# A nanobody on the flank of a PIN domain

The surface covered by this nanobody comprised an exposed helix, the strand following it, and the end of a second helix with its adjoining loop. It belonged to a PIN domain-containing protein from Verrucomicrobiota. All structures and binding outcomes here were predicted by computation, and none was measured.

Target: MATYLADTNLLLRLADPASPQHPIATQALAGLLARSDEVYLTPQNFIEFWAVATRPVNANGFGWTSERTAKEVAELQERFPLLPDSPEIFTRWQELVKQLPIHGKRVHDARLVAVSQAHAMEHLITFNTSDFVAFGSVVSLIDPHSLVNAPGE

Starting nanobody: QVQLQESGGGLVQAGGSLRLSCAASGNIKHIIWQGWYRQAPGKERELVAGITFFGYTLYADSVKGRFTISRDNAKNTVYLQMNSLKPEDTAVYYCAVKLGYKTAPGEYSGYWGQGTQVTVSS

Folding the sequences together gives this model.
């Protein structure tokens, strides 16, 4: 039994059947559930999900109304356990951004790593492992593709 | 509490078919996973088939093309249709359900049935 913190892009691909990564996201999640592995979310996931979901389609969003987005977020909250924010997360985030070459919007990725550390998550699952390279010494990164290519391969 | 009632096991000739059922009752809000597992004598329990809340189905390689999982949400029941049965399919088959209302790390609400014996004679 292993614990996984989800990056928001996993949730976005699950919510978007038209995405080429949707089949990979659904298969990776099924594999984790079959093994009794646990997938956790954090408030940052929902904030980022809402931002993309309500963004216009021509700006690479889903174009959803706030009402639809609230319904979809509520379904995620009923399905996945939540790791709460805490003051420790901010302290850990500061240490990360001081010690590693973190620039621009990568500071948001650093916050997700800080959540993983504060809650002692074993893995962080993300489609964007390249965005987390600077964190490779402090977090175990799992690409959803690696979960669908079963250990027997 | 959640209770799982398995049925449909039994003795069958090789090449035959069986249909297993698993009815869930009790406090069963927000199921995220329903699965069938099996354990043969001297072996570890292994996944046979499962279905996520999103409707994705997963099968062990040894049963692909022969077994089909389906569910009836109105009855909170999952089915395993087992065709072209082989002696190596002989095992105790267990239903498992996971609920998604846990709120803390290291907590989960996973439930197992008591198991139903499937015996495939040559």
């Amino acid at each position: 039994m292993a614990t996984y913190l989800a990056d928001t892009n996993l949730l976005l691909r699950l919510a978007d059947p038209a995405s080429p990564q949707h089949p990979i996201a659904t298969q990776a999640l099924a594999g984790l559930l079959a093994r009794s592995d646990e997938v956790y979310l954090t408030p940052q996931n929902f904030i980022e999900f809402w931002a993309v979901a309500t963004r216009p389609v021509n700006a690479n969003g889903f174009g959803w109304t706030s009402e639809r987005t609230a319904k979809e977020v509520a379904e995620l909250q009923e399905r996945f356990p939540l790791l709460p924010d805490s003051p420790e997360i901010f302290t850990r985030w500061q240490e990360l951004v001081k010690q590693l070459p973190i620039h621009g919007k990568r500071v948001h990725d650093a916050r997700l790593v800080a959540v993983s550390q504060a809650h002692a998550m074993e893995h962080l699952i993300t489609f964007n492992t390249s965005d987390f390279v600077a964190f490779g010494s402090v977090v175990s990164l799992i690409d959803p593709h690696s979960l669908v290519n079963a250990p027997g391969e | 509490q959640v209770q799982l009632q398995e049925s449909g096991g039994g003795l069958v000739q090789a090449g035959g078919s069986l249909r297993l059922s698993c009815a869930a009752s009790g406090n069963i809000k927000h199921i995220i996973w329903q699965g069938w597992y099996r354990q043969a004598p001297g072996k570890e329990r292994e996944l046979v088939a499962g279905i996520t809340f999103f409707g994705y189905t997963l099968y062990a390689d040894s049963v692909k093309g022969r077994f089909t999982i389906s569910r009836d949400n109105a009855k909170n029941t999952v089915y395993l249709q087992m065709n072209s049965l082989k002696p190596e399919d002989t095992a105790v088959y267990y239903c498992a359900v996971k609920l998604g209302y846990k709120t803390a790390p290291g907590e989960y609400s996973g439930y197992w049935g008591q198991g139903t014996q499937v015996t495939v004679s040559s």

Numbering is sequential along each chain, without an antibody numbering scheme. Every change was made in the binder, and each design was built on and compared with the baseline, the best design up to that point.

## The loops around target Ala30 and Glu78

The predicted effect of p.Tyr101His on affinity was negligible. In CDR3, tyrosine had only brushed target Glu78, and histidine merely skimmed target residues 77–81, so neither ring appeared to be an anchor. Tyr101 stayed.

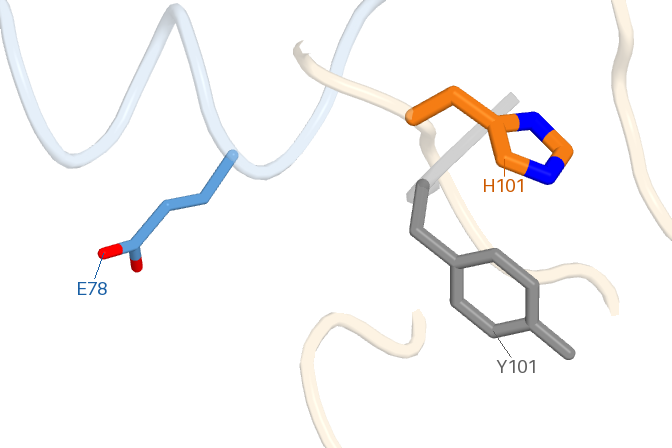
The p.Tyr101His change beside target Glu78, with the old side chain gray, the new one orange and target residues blue. Throughout, dashed lines are the polar contacts of just the one model drawn; only those that persist from model to model count as bonds in the text.

The p.Leu58Tyr variant's engagement with the target likely faded. Leucine in CDR2 had rested on target Ala30, whereas tyrosine lay on Ala34. Binder Trp33 lost Ala30, and binder Tyr37 lost its hydrogen bond to the Ala34 backbone, suggesting that the ring displaced its neighbours. Leucine was retained.

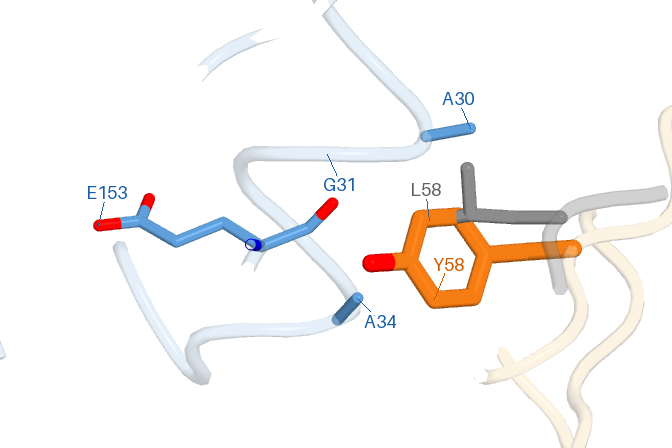
The p.Leu58Tyr change with target Ala30, Gly31, Ala34 and Glu153.

Once p.His30Tyr, p.Phe53Glu and p.Gly100Arg were introduced, the nanobody became a far weaker binder in prediction and was set aside. No reliable pose emerged. Binder His30 had hydrogen-bonded to target Glu78 and Phe53 had leaned on target Arg79, but no single change could be blamed.

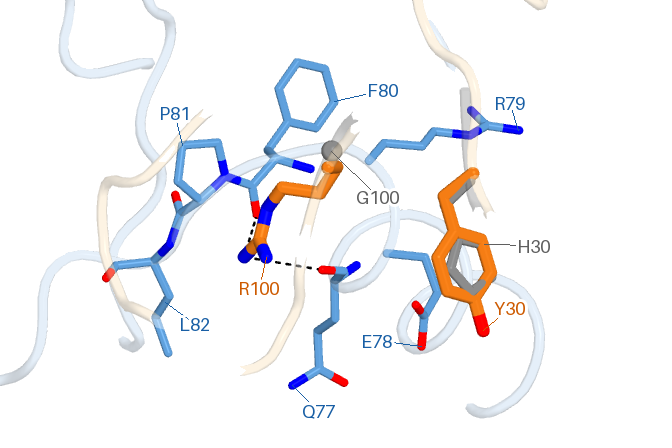
The p.Gly100Arg and p.His30Tyr changes near target residues 77–82.

Owing to p.Ile32Leu, p.Phe53Ile, p.Tyr56Phe and p.Lys102Arg, the modelled complex weakened greatly. Binder Leu32 lost target Arg79, Phe56 lost target Gln27 and Ala30, and Arg102 lacked lysine's salt bridge to target Glu38. These losses may have added up, and the set was dropped.

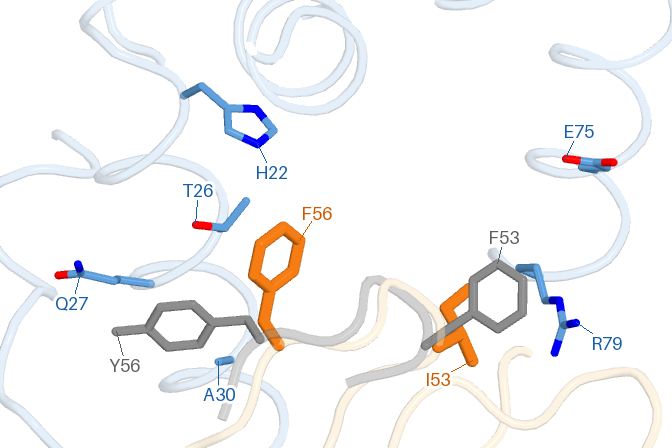
The p.Tyr56Phe and p.Phe53Ile changes with target Thr26, Gln27, Ala30 and Arg79.

For p.Ile31Leu, no effect on affinity was expected. Either isomer in CDR1 only grazed target Arg79, and the starting sequence remained the baseline.

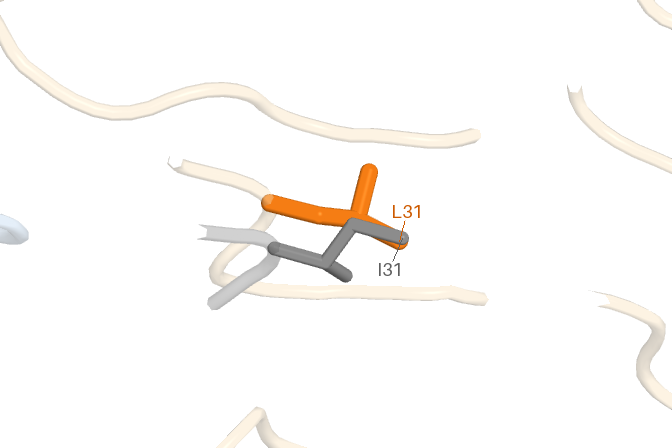
The p.Ile31Leu change, with no target residue close enough to draw.

## CDR2 along the helix

With p.Phe53Trp, engagement with the target likely intensified. Phenylalanine had packed against target Arg79, while tryptophan also reached Leu29 and Phe80. The larger ring seemed to bridge nonpolar groups from separate segments of the target. Although binder Leu58 loosened from target Ala30, this design became the baseline.

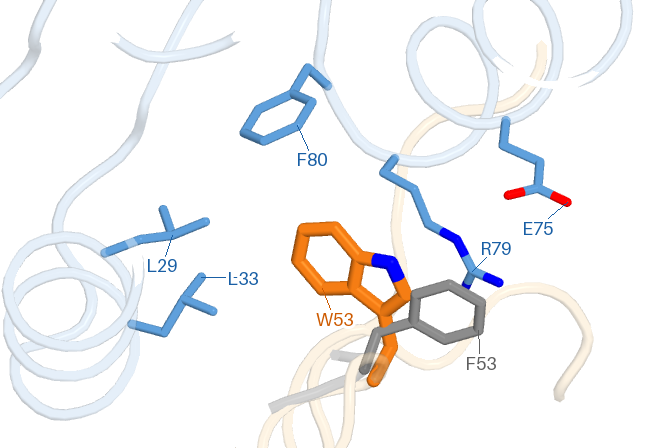
The p.Phe53Trp change among target Leu29, Leu33, Arg79 and Phe80.

Once p.Leu58Arg was introduced, the nanobody became a weaker predicted binder. Leucine had only skirted the helix in this baseline, whereas arginine packed on target Ala30 and Gly31 and hydrogen-bonded to the Ala150 backbone. The contacts did not explain the decline, though placing a charge on a nonpolar patch may have been costly. Leu58 stayed.

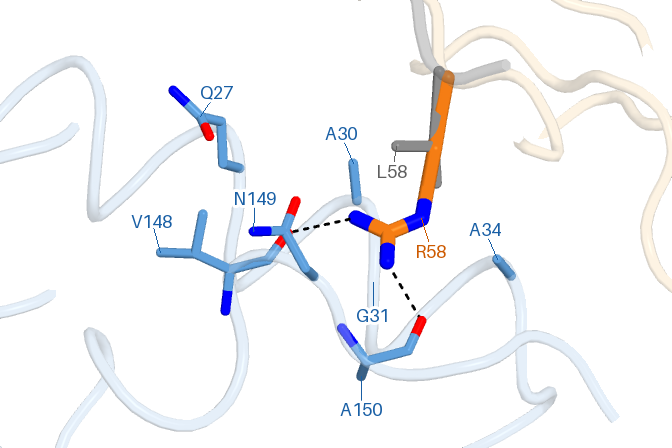
The p.Leu58Arg change with target Ala30, Gly31, Ala34 and Ala150.

## CDR3 and the target's Glu78–Pro81 stretch

Owing to p.Ile31Val, p.Gly100Leu, p.Lys102Arg and p.Tyr108Trp, the modelled complex strengthened, and all four were carried forward. Leu100 covered target residues 78–81, which glycine had hardly engaged. Arg102 formed a salt bridge with target Glu78, whereas lysine had no stable partner in this baseline.

Trp108 kept tyrosine's contacts with target Glu38 and Pro81, added Leu33, Asp37, Val39 and Phe80, and hydrogen-bonded to the Arg79 backbone. Binder position 31 kept its backbone hydrogen bond to Arg79. Better nonpolar burial plausibly helped, but the credit belonged to the set.

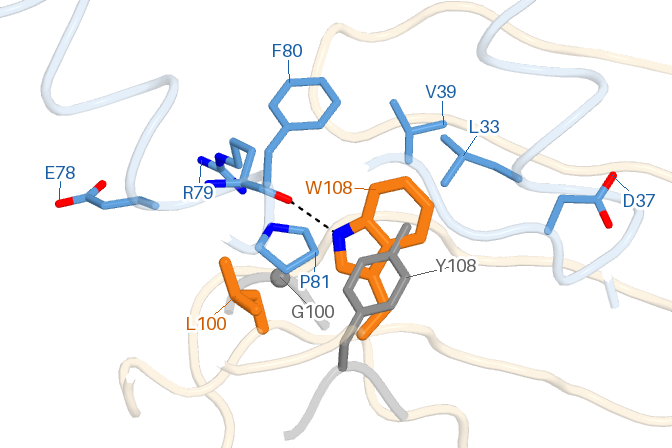
The p.Tyr108Trp and p.Gly100Leu changes with target Leu33, Asp37, Val39 and residues 78–81.

The predicted effect of p.Trp108Lys on affinity was detrimental. Lysine kept none of tryptophan's contacts steadily, despite the target's nearby acidic residues. The site apparently valued nonpolar bulk above complementary charge, and Trp108 was kept.

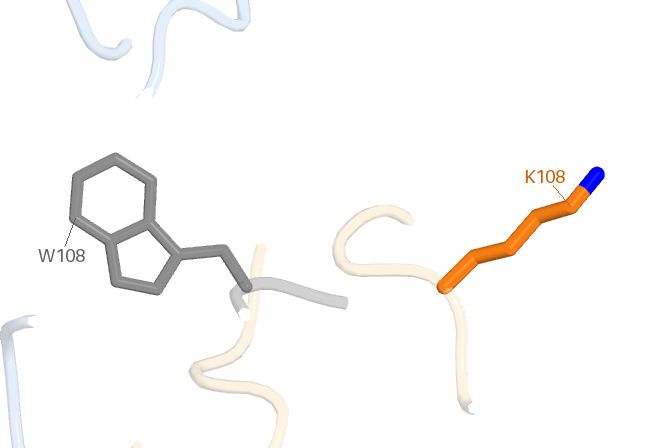
The p.Trp108Lys change, with the old binder laid onto the new pose and no target residue close enough to draw.

With p.His30Arg, p.Ile32Phe, p.Trp33Arg and p.Trp108His, engagement likely faded sharply, and the baseline stood. The variant had no dependable pose. Binder Ile32, Trp33 and Trp108 had all packed on target Leu33, so disturbing that shared cover was a possible cause.

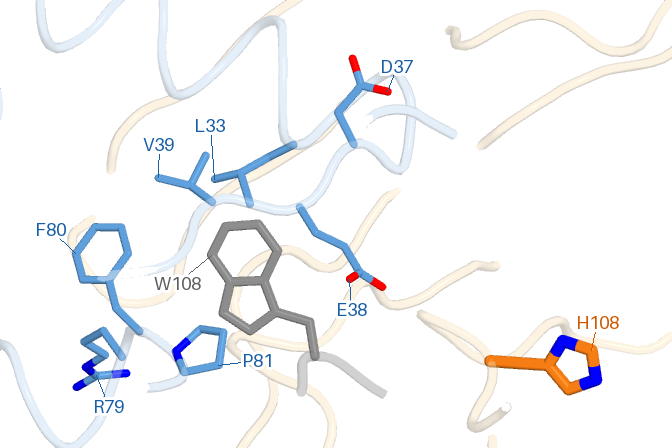
The p.Trp108His change laid onto the earlier design's pose, with target Leu33, residues 37–39 and residues 79–81.

## The helix face from target Thr26 to Ala34

Once p.Leu58Gly was introduced, the nanobody became a far weaker binder in prediction and could not be placed with confidence. Leucine's modest contact with target Ala30 hardly accounted for so large a loss. Glycine may also have loosened the binder's own structure. Leucine remained.

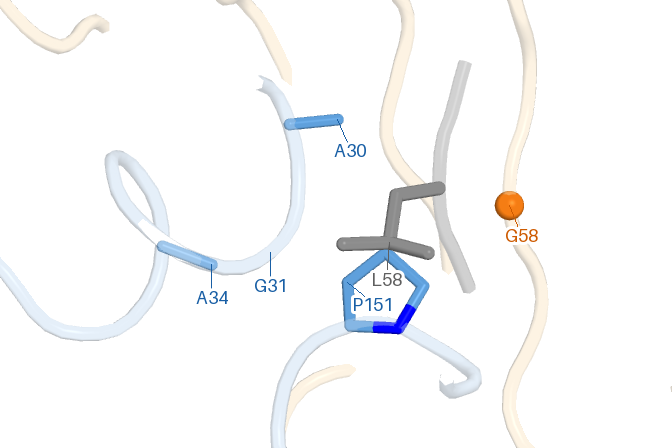
The p.Leu58Gly change with target Ala30, Gly31, Ala34 and Pro151.

Owing to the reversion p.Trp53Phe, the modelled complex weakened. Phenylalanine touched the same target residues, Leu29, Arg79 and Phe80, but binder Lys98 lost its hydrogen bond to the target Leu33 backbone. The smaller ring perhaps filled the space less well, and tryptophan stayed.

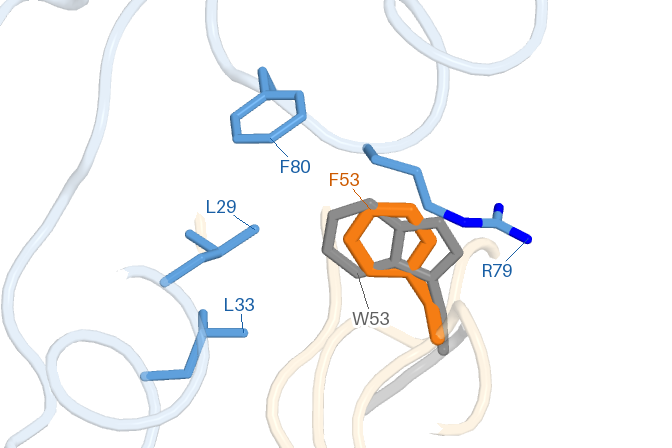
The p.Trp53Phe change among target Leu29, Leu33, Arg79 and Phe80.

The predicted effect of p.His30Ile, p.Thr52Ile, p.Phe54His and p.Trp108His on affinity was strongly detrimental. Both isoleucines kept their predecessors' packing, but His54 lost target Thr26 and Leu29, and His108 packed only on target Pro81. Replacing hydrophobic rings with polar ones was a plausible cause, and nothing was retained.

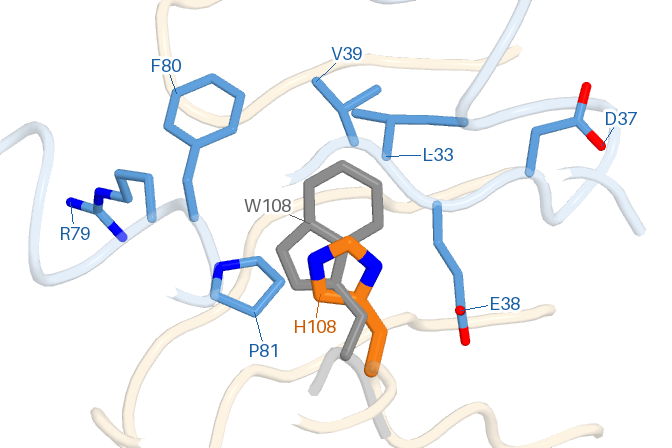
The p.Trp108His change with target Leu33, residues 37–39 and residues 79–81.

With p.Phe54Ser, p.Leu58Ser and p.Gly106Val, engagement likely fell away steeply. No credible pose was found, and the set was discarded. The serines removed nonpolar side chains that had covered target Thr26, Leu29 and Ala30, though the valine could also have contributed.

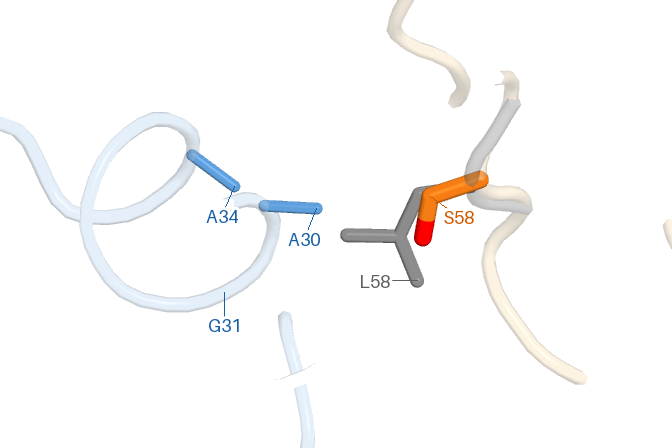
The p.Leu58Ser change laid onto the earlier design's pose, with target Ala30, Gly31 and Ala34.

Once p.Trp33Leu, p.Leu58Val and p.Lys98Gln were introduced, a much weaker binder was predicted. Val58 still met target Ala30, but the leucine replacing Trp33 scarcely reached target Leu33 and Ala34. Gln98 lacked lysine's hydrogen bonds to the target backbone at Leu33 and Asp37, and binder Tyr37 lost its bond to Ala34. The hold on the helix end seemed to loosen, and the baseline stood.

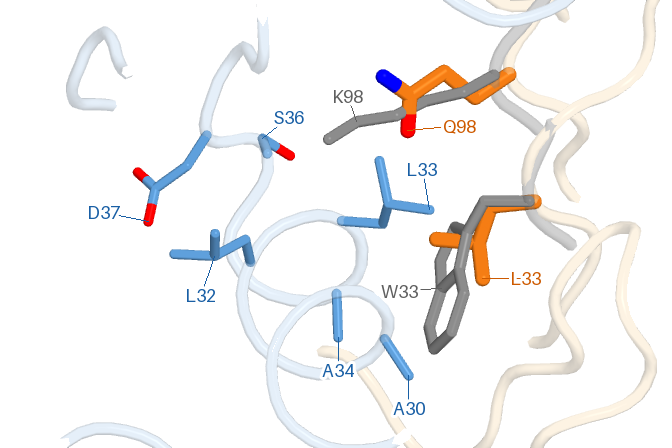
The p.Lys98Gln and p.Trp33Leu changes near target Leu33, Ala34, Ser36 and Asp37.

## The target's strand and the Pro81 rim

Owing to p.Ile32Leu, p.Tyr56Phe, p.Pro105Ser and p.Gly106Phe, the modelled complex weakened, and the set was dropped. Phe56 kept its place on the helix and Phe106 gained target Pro81. However, binder Leu32 lost target Leu33, and Trp108 lost target Phe80 and its bond to the Arg79 backbone. Gains at the rim seemingly did not repay these central losses.

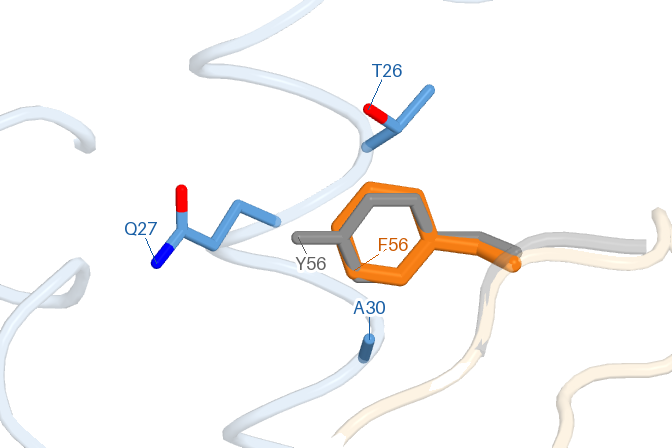
The p.Tyr56Phe change with target Thr26, Gln27 and Ala30.

For p.Tyr101Asp, p.Glu107Ser and p.Trp108Met together, essentially no effect on affinity was expected. Position 101 still had no steady contact, and Met108 packed only on target Glu38 and Pro81. Ser107 removed a negative charge close to Glu38, which may have offset the lost packing. The baseline was unchanged.

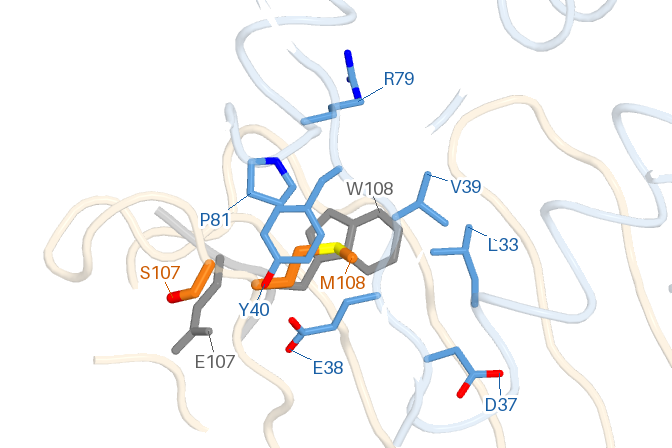
The p.Trp108Met and p.Glu107Ser changes with target Leu33, residues 37–40, Arg79 and Pro81.

With p.Ile32Val, p.Gly106Gln and p.Glu107Ser, engagement likely intensified, and all three were adopted. Binder Val32 preserved the packing on target Leu33 and Arg79. Unlike glycine, Gln106 packed on target Pro81 and hydrogen-bonded to the Leu82 backbone. Ser107 again removed the like charge beside target Glu38, this time with Trp108 intact. Their separate contributions were not resolved.

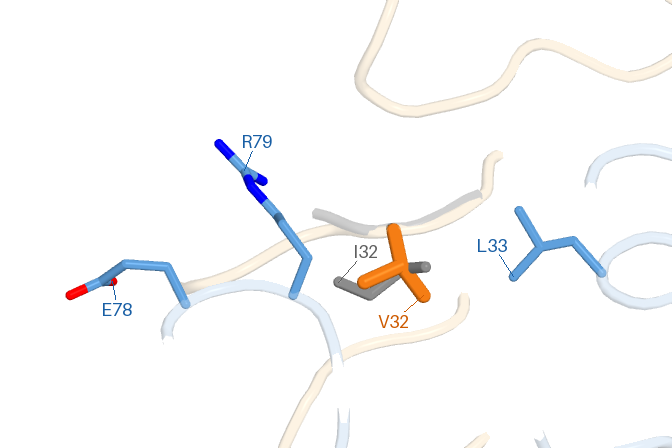
The p.Ile32Val change with target Leu33, Glu78 and Arg79.

## The whole interface

That design was the best overall, with a confidently modelled interface and far stronger predicted binding than the starting nanobody.

Final nanobody: QVQLQESGGGLVQAGGSLRLSCAASGNIKHVVWQGWYRQAPGKERELVAGITWFGYTLYADSVKGRFTISRDNAKNTVYLQMNSLKPEDTAVYYCAVKLLYRTAPQSWSGYWGQGTQVTVSS

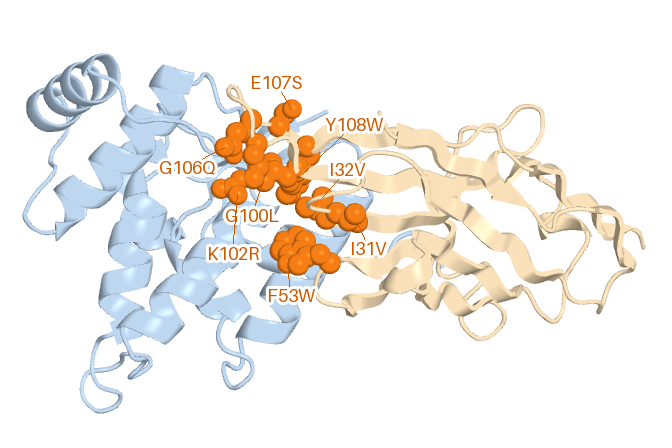
The final complex, with the target pale blue, the binder pale orange and side chains differing from the start as orange spheres.

The predictions favored broad nonpolar cover over target Leu29, Leu33, Phe80 and Pro81. Single changes supported tryptophan over phenylalanine at binder position 53, tryptophan over lysine at 108, and leucine over tyrosine, arginine or glycine at 58. Evidence from grouped changes, which was less direct, favored leucine at 100, a β-branched aliphatic residue at 32, and keeping Trp33 and Phe54 against the helix.

Around this core, the favored design offered hydrogen bonds to the target's backbone from binder Tyr37, Lys98, Gln106 and Trp108. Binder His30 and Arg102 met target Glu78, and a neutral residue at 107 sat near target Glu38. Binder positions 31 and 101 appeared tolerant.

The predictions argued against trading the central hydrophobic side chains for small or charged ones, against bulk that displaced neighbouring contacts and, more tentatively, against an acidic residue facing the target's Glu38.